# Design review: an antibody Fv against a DUF4325 domain-containing protein

The target is a DUF4325 domain-containing protein from Pseudomonadota.

Target sequence: MYQIKIAKDFSRTPGGRHKRLGPASGEEFRDVLVQTLKMHPNENIEIIFDGAEGYGSSFLEEAFGGLVRLNLFPDNIIRDRLILTANSPDFETYVSETKQYIRDAISRKSIRR

Starting Fv, numbered sequentially along each chain: VH: QVQLVQSGAEVKKPGSSVKVSCKASGGIVSNYIISWVRQAPGQGLEWMGWIFSKPDVENYAQKFQGRVIITADESSNTAYMELNSLKSEDTAVYYCAKLREDDDSSSSNLFSKALDIWGQGTMVTVSS VL: DIVLTQTPLSLPVSLGDQASISCRSSQSGLPENPAERIHWYLQKPGQSPKLLIYKASNRASGVPDRFSGSGSGTDFTLKISRVEAEDLGVYFCSQSLPLFRQTFGAGTKLELK

In silico complex, binder last:
Amino acid sequence: MYQIKIAKDFSRTPGGRHKRLGPASGEEFRDVLVQTLKMHPNENIEIIFDGAEGYGSSFLEEAFGGLVRLNLFPDNIIRDRLILTANSPDFETYVSETKQYIRDAISRKSIRR
Amino acid sequence: QVQLVQSGAEVKKPGSSVKVSCKASGGIVSNYIISWVRQAPGQGLEWMGWIFSKPDVENYAQKFQGRVIITADESSNTAYMELNSLKSEDTAVYYCAKLREDDDSSSSNLFSKALDIWGQGTMVTVSS
Amino acid sequence: DIVLTQTPLSLPVSLGDQASISCRSSQSGLPENPAERIHWYLQKPGQSPKLLIYKASNRASGVPDRFSGSGSGTDFTLKISRVEAEDLGVYFCSQSLPLFRQTFGAGTKLELK
Repeated sequence: MYQIKIAKDFSRTPGGRHKRLGPASGEEFRDVLVQTLKMHPNENIEIIFDGAEGYGSSFLEEAFGGLVRLNLFPDNIIRDRLILTANSPDFETYVSETKQYIRDAISRKSIRR
Repeated sequence: QVQLVQSGAEVKKPGSSVKVSCKASGGIVSNYIISWVRQAPGQGLEWMGWIFSKPDVENYAQKFQGRVIITADESSNTAYMELNSLKSEDTAVYYCAKLREDDDSSSSNLFSKALDIWGQGTMVTVSS
Repeated sequence: DIVLTQTPLSLPVSLGDQASISCRSSQSGLPENPAERIHWYLQKPGQSPKLLIYKASNRASGVPDRFSGSGSGTDFTLKISRVEAEDLGVYFCSQSLPLFRQTFGAGTKLELK
């Protein structure tokens, strides 16, 4: 299993939704997710949320909901191979929120066809 | 010990393309992330992009997106960098280099790697 | 965009001198273990760059122990305890960024007085 710890490998202070709004954006982390999935096509990818100062909803939605919207990977790959982890209770709500953004983005694709 | 040997110097006209080769010996090119870095005369180092072949994946610096194509050919054990729509500002020495394999770090990741083996460089001159 | 500022840009020395070169990162919101992203290269006249120090303080293979690196946060230093003729050239610091991206300082030219 390949691991990414957001606070270690990306930023302790994730930014807003878009690259134009500042550094460490949701769009930038989405690019990291795309690249990681491409480089590890037969591996689960664990995303560890602990250690950051916090996450904005727009960051999480763009990084993970945006990943679904790009339509570069089958929905089951995104849903099943990204393992979202919170080791501290302080970060469990971010994981739950992110899973909901993934589910919502998948659901919207089915409706919009 | 792996070595990277690059193709020879080239003189090009503005608007043309150049394709620089980087042949690995003492190692297999598809086992490495091969990066390309250029250095304009009297200037510093500028990262351009990289390729990895297991699976076939590449990444480019924003400045070069749309003009650069980085590829690798496992059968010839060679990586390539092609730069299109050349301008005089593209006159530089172009280097290939491999990322260091990170086997004993506490870092788990794609982000903490130095360029440990460099090719000899390829001078590309763009002039009328 | 992350900028690495090296000082000095030119460092005249006599053989046997101690030399010290500084590299400062403009990165805000530092990740955990920021030193792991900092590397040093030496480019001797007419040669390609060669790795000297990786992850701030680790000497690459074949690098003499007169070279040492240190630093934390955004401030990093390369030291040469006794400069030899073979040490002359341009020293670059670099920072590894997400997606195996690299950025380089402008270089410090170590040259004879």

All structures and binding changes described here are computed predictions, not laboratory measurements.

## VL L30->P

For the VL L30->P variant, predicted affinity declines sharply. VL L30, in CDR-L1, only grazes target R12, yet with proline there the antibody can no longer be placed reliably on the target. So small a contact hardly explains the loss. Proline restricts the backbone and removes its amide hydrogen, so the likelier cause is a disturbed loop. The starting sequence remains the working design.

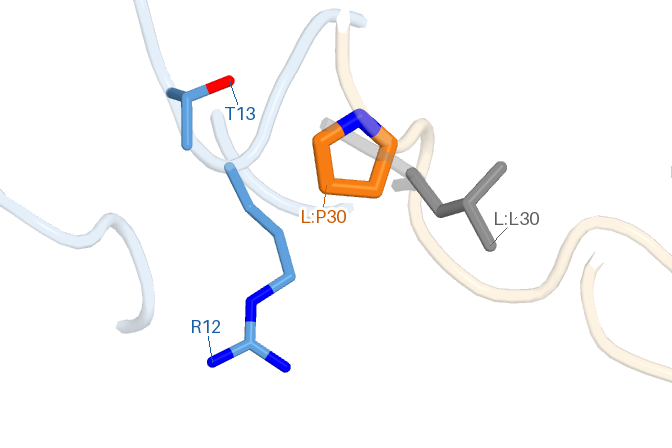
VL L30->P overlaid on the earlier pose near target R12 and T13, with the old side chain gray, the new one orange and target residues blue. Here and below, any dashes link polar atoms that lie close in one sampled model; the discussion ignores those that don't recur across predictions.

## VH E58->M

The VH E58->M variant is predicted to bind far less tightly than the working design. VH E58, in CDR-H2, makes only a glancing contact with target Q35, and the methionine variant has no dependable binding pose. The contacts do not explain this, though the glutamate may help position its neighbors VH V57 and N59, which both engage the target. The mutation is dropped.

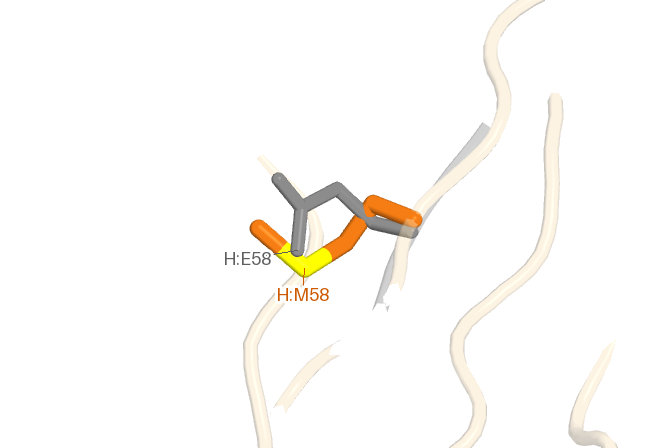
VH E58->M overlaid on the earlier pose, with no target residue near enough to be drawn.

## VL E32->S

As modelled, VL E32->S is a large loss for binding. This CDR-L1 glutamate forms a salt bridge with target K5, shares a backbone hydrogen bond with target A7 and lies against target A7, K8 and R12. With serine, the arrangement of the complex becomes uncertain. A short, neutral side chain probably supplies neither the charge pairing nor the packing. VL E32 stays.

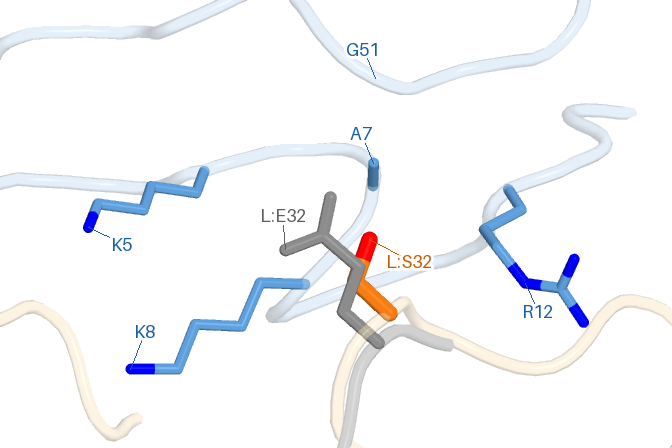
VL E32->S with target K5, A7, K8, R12 and G51.

## VL P98->V

With VL P98->V, predicted affinity for the target improves. The CDR-L3 proline only brushes target D9, F10 and V32, whereas valine settles against target F10 and V32. A branched, nonpolar side chain suits those hydrophobic partners, and releasing the proline constraint may also let the loop adjust. This variant becomes the working design.

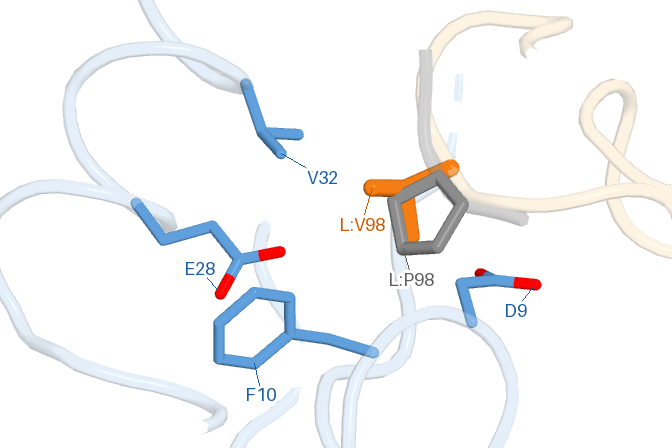
VL P98->V with target D9, F10, E28 and V32.

## VH F52->Y + VL G29->N

Carrying VH F52->Y + VL G29->N, the Fv is expected to bind more strongly than the working design. In CDR-H2, the tyrosine rests against target M39, which phenylalanine only skims in the preceding model. In CDR-L1, asparagine keeps the glycine's backbone hydrogen bond to target S11, adds hydrogen bonds to the backbone and side chain of target T13, and contacts target P23 and A24. VL V98 also picks up target E28.

The asparagine's amide appears well matched to this polar target loop, but neither mutation is tested alone, so the credit belongs to the pair. Both join VL V98 in the working design.

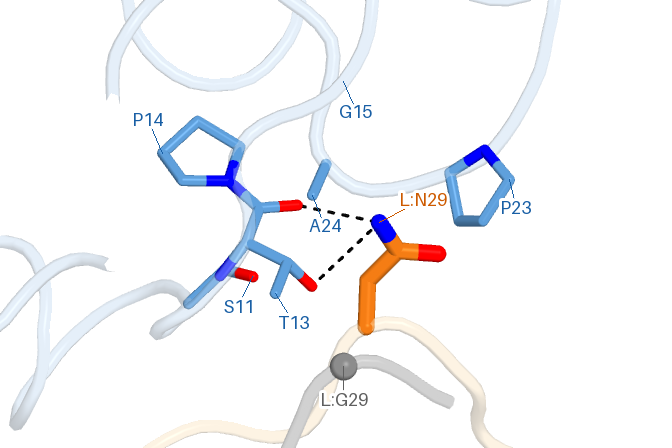
VL G29->N with target S11, T13, P14, G15, P23 and A24.

## VH S107->Y

For the VH S107->Y variant, computed affinity falls steeply. The CDR-H3 serine lightly touches target Y2 and Q3, while tyrosine spreads across target Q3, K5 and K8. The added contact does not account for the decline. One possibility is that the bulky ring shifts CDR-H3 from its preferred position beside the target strand. The serine is retained.

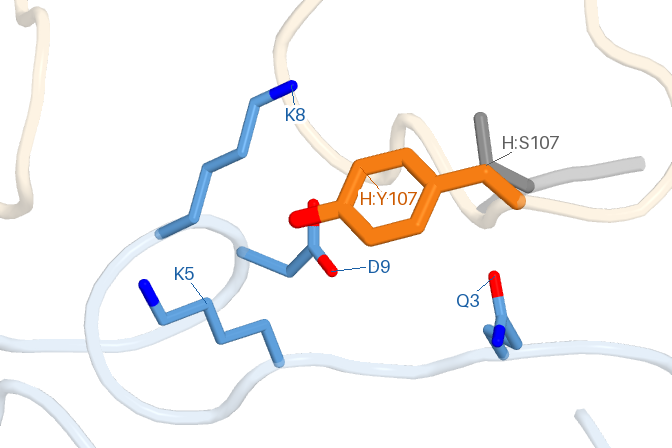
VH S107->Y with target Q3, K5, K8 and D9.

## VH V57->K + VL S28->N

The VH V57->K + VL S28->N variant is predicted to bind much less tightly than the working design. VH V57, in CDR-H2, sits against target K38 and M39, and VL S28, in CDR-L1, just reaches target P23. The variant yields no trustworthy pose. Lysine puts a positive charge near target K38 in place of a compact nonpolar group, a plausible cause that cannot be separated from the VL mutation. Neither is kept.

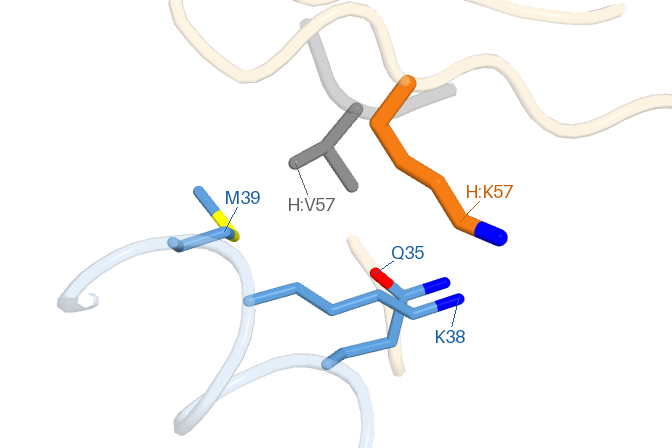
VH V57->K with target Q35, K38 and M39.

## VL L99->W

I read the prediction for VL L99->W as a major loss for binding. The CDR-L3 leucine fits against D31, V32 and Q35 on a target helix. Tryptophan contacts target Y2, V32, Q35, T36 and M39, with hydrogen bonds to target T36 and the target V32 backbone. However, it gives up target D31, and VL V98 loses target E28. The large ring may win its contacts by unseating the loop. Leucine stays.

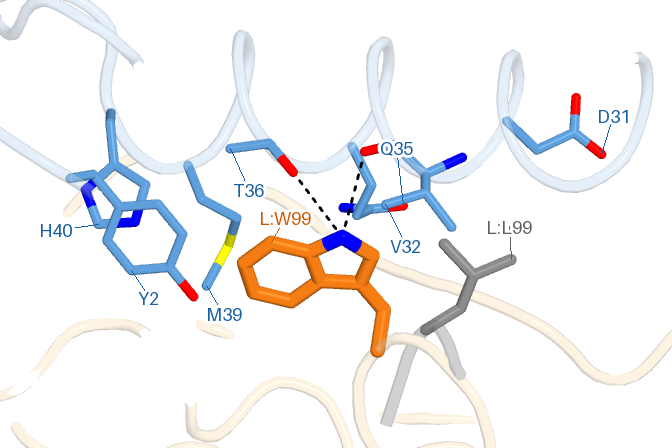
VL L99->W with target Y2, D31, V32, Q35, T36, M39 and H40.

## VH Y52->F + VL R37->K

With VH Y52->F + VL R37->K, predicted affinity worsens greatly. Either ring at VH 52 lies against target M39, and VH V57 gains a contact with target Q35. In CDR-L1, arginine donates a hydrogen bond to the target K8 backbone, whereas the shorter lysine merely grazes target K8 and D9. That missing bond is the clearest suspect, although removing the tyrosine hydroxyl may also matter. The working design keeps VH Y52 and VL R37.

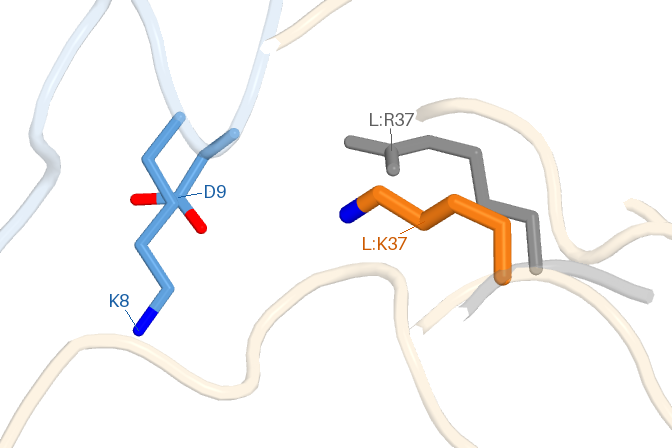
VL R37->K with target K8 and D9.

## VL L99->Q

The Fv bearing VL L99->Q is expected to bind far more weakly than the working design. Glutamine preserves the leucine's contacts with target D31, V32 and Q35 and adds hydrogen bonds to target Q35 and the target D31 backbone. Elsewhere, VH P55 loses target P41. The new bonds may not repay the cost of stripping water from an amide beside the nonpolar target V32. The mutation is set aside.

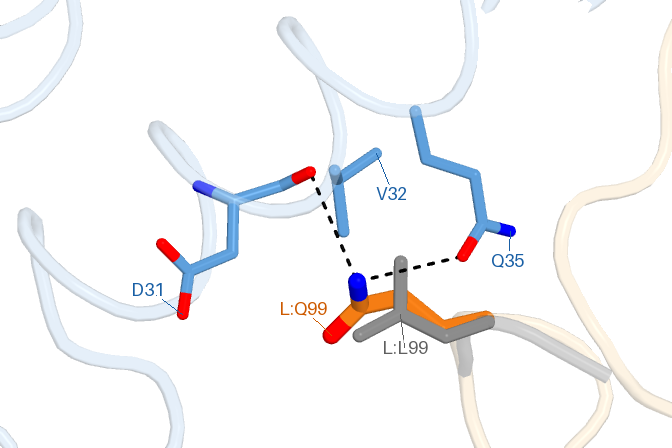
VL L99->Q with target D31, V32 and Q35.

## VL L99->D

For the VL L99->D variant, modelled affinity declines. Aspartate still meets target V32 and Q35 but loses target D31, whose like charge may repel it, and VH P55 again parts from target P41. The contacts do not show why this costs less than glutamine. Together, the three replacements suggest that the site prefers a medium-sized nonpolar side chain, and VL L99 remains.

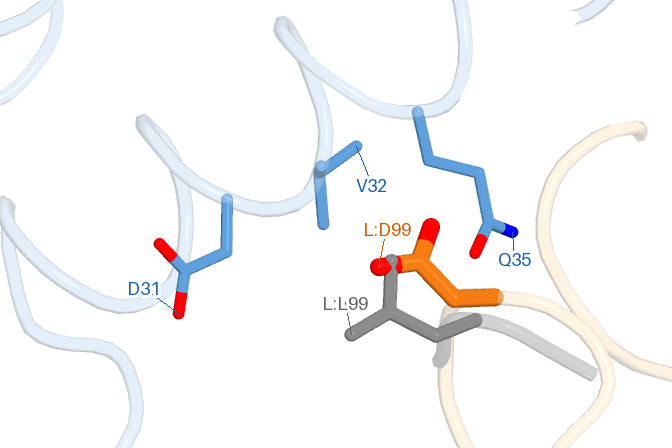
VL L99->D with target D31, V32 and Q35.

## VL V98->I + VL F100->W

On the computed evidence, VL V98->I + VL F100->W is a large loss for binding. Both mutations enlarge CDR-L3 residues. In the working design, valine contacts target F10 and E28, while isoleucine contacts target F10 and V32. Tryptophan keeps the phenylalanine's hold on target M39 and adds target Q35. Meanwhile, VL N29 loses its backbone hydrogen bond to target S11, suggesting that the extra bulk is felt in CDR-L1. Either mutation could be responsible, and both are dropped.

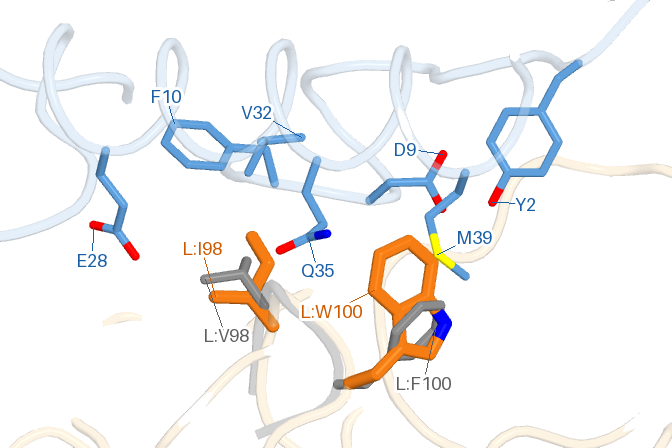
VL V98->I + VL F100->W with target residues including F10, E28, V32, Q35 and M39.

## VH V57->M + VL N29->M

The VH V57->M + VL N29->M variant is predicted to bind far less tightly than the working design. VH M57 keeps the valine's contacts with target K38 and M39 and adds target Q35. VL M29 only rests on target T13, giving up the asparagine's hydrogen bonds and its packing against target P23 and A24. VH P55 also loses target M39 and P41, and VH N59 loses its hydrogen bond to target Q35. With both regions disturbed, the blame cannot be divided. The working design is unchanged.

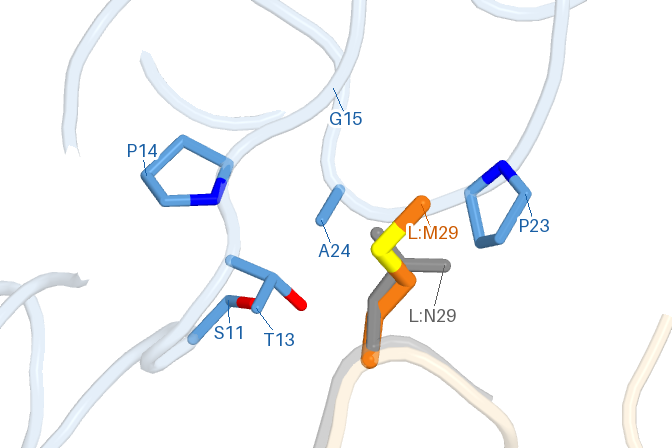
VL N29->M with target S11, T13, P14, G15, P23 and A24.

## VH W50->F + VL E32->F

With VH W50->F + VL E32->F, predicted affinity worsens. The smaller ring in CDR-H2 keeps target Q35 but no longer reaches target M39. VL F32 still lies against target A7, K8 and R12, but without the glutamate's salt bridge or backbone hydrogen bond. VH L110 gains target V32, while hydrogen bonds from VH N59 to target Q35 and from VL N29 to target T13 disappear. Retained packing may be why this variant holds a pose where VL E32->S does not, though the paired mutations leave each one's effect uncertain. Neither is adopted.

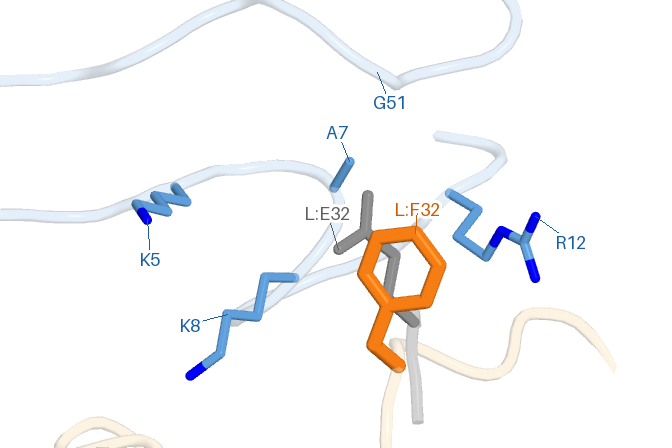
VL E32->F with target K5, A7, K8, R12 and G51.

## The final design and what the target wants

The best design overall is VH F52->Y + VL G29->N + VL P98->V. It is predicted to bind far better than the starting Fv, with moderate confidence in the modelled interface.

Final sequence: VH: QVQLVQSGAEVKKPGSSVKVSCKASGGIVSNYIISWVRQAPGQGLEWMGWIYSKPDVENYAQKFQGRVIITADESSNTAYMELNSLKSEDTAVYYCAKLREDDDSSSSNLFSKALDIWGQGTMVTVSS VL: DIVLTQTPLSLPVSLGDQASISCRSSQSNLPENPAERIHWYLQKPGQSPKLLIYKASNRASGVPDRFSGSGSGTDFTLKISRVEAEDLGVYFCSQSLVLFRQTFGAGTKLELK

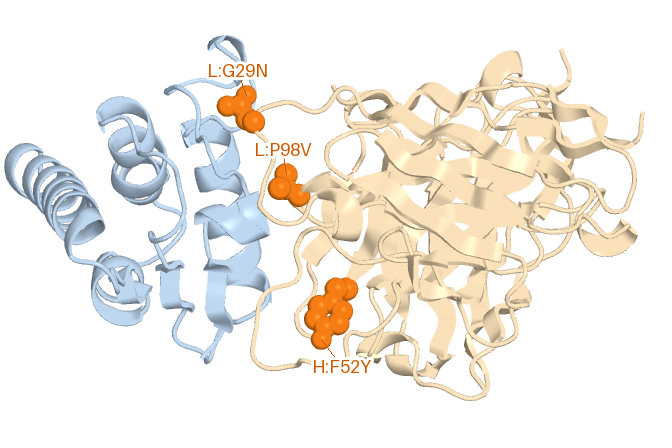
The whole final complex, with the target pale blue, the binder pale orange and the side chains that differ from the start as orange spheres.

Along the target helix running from E28 to M39, the predictions favor closely fitted, mostly nonpolar packing. VH I33, W50, Y52, P55 and V57, together with VL F100, surround target M39, and VH N59 hydrogen bonds to target Q35. VL 98 does best with a small branched residue against target F10, and VL 99 with leucine.

From target K5 to T13, the predictions favor specific polar partners: glutamate at VL 32 for target K5, arginine at VL 37 for the target K8 backbone, and asparagine at VL 29 for target S11 and T13. Support for the last two comes from paired mutations. Backbone hydrogen bonds also link VL L30 to target R12 and VH S108 to target Q3, which argues for preserving the shapes of those loops.

The predictions disfavor proline at VL 30, serine at VL 32, methionine at VH 58, tyrosine at VH 107, and bulky or polar residues at VL 99. Paired mutations also caution against long side chains at VH 57 and further enlargement of CDR-L3. Extra contacts often come with weaker predicted binding here, so a new contact should be weighed against what the rest of the interface gives up.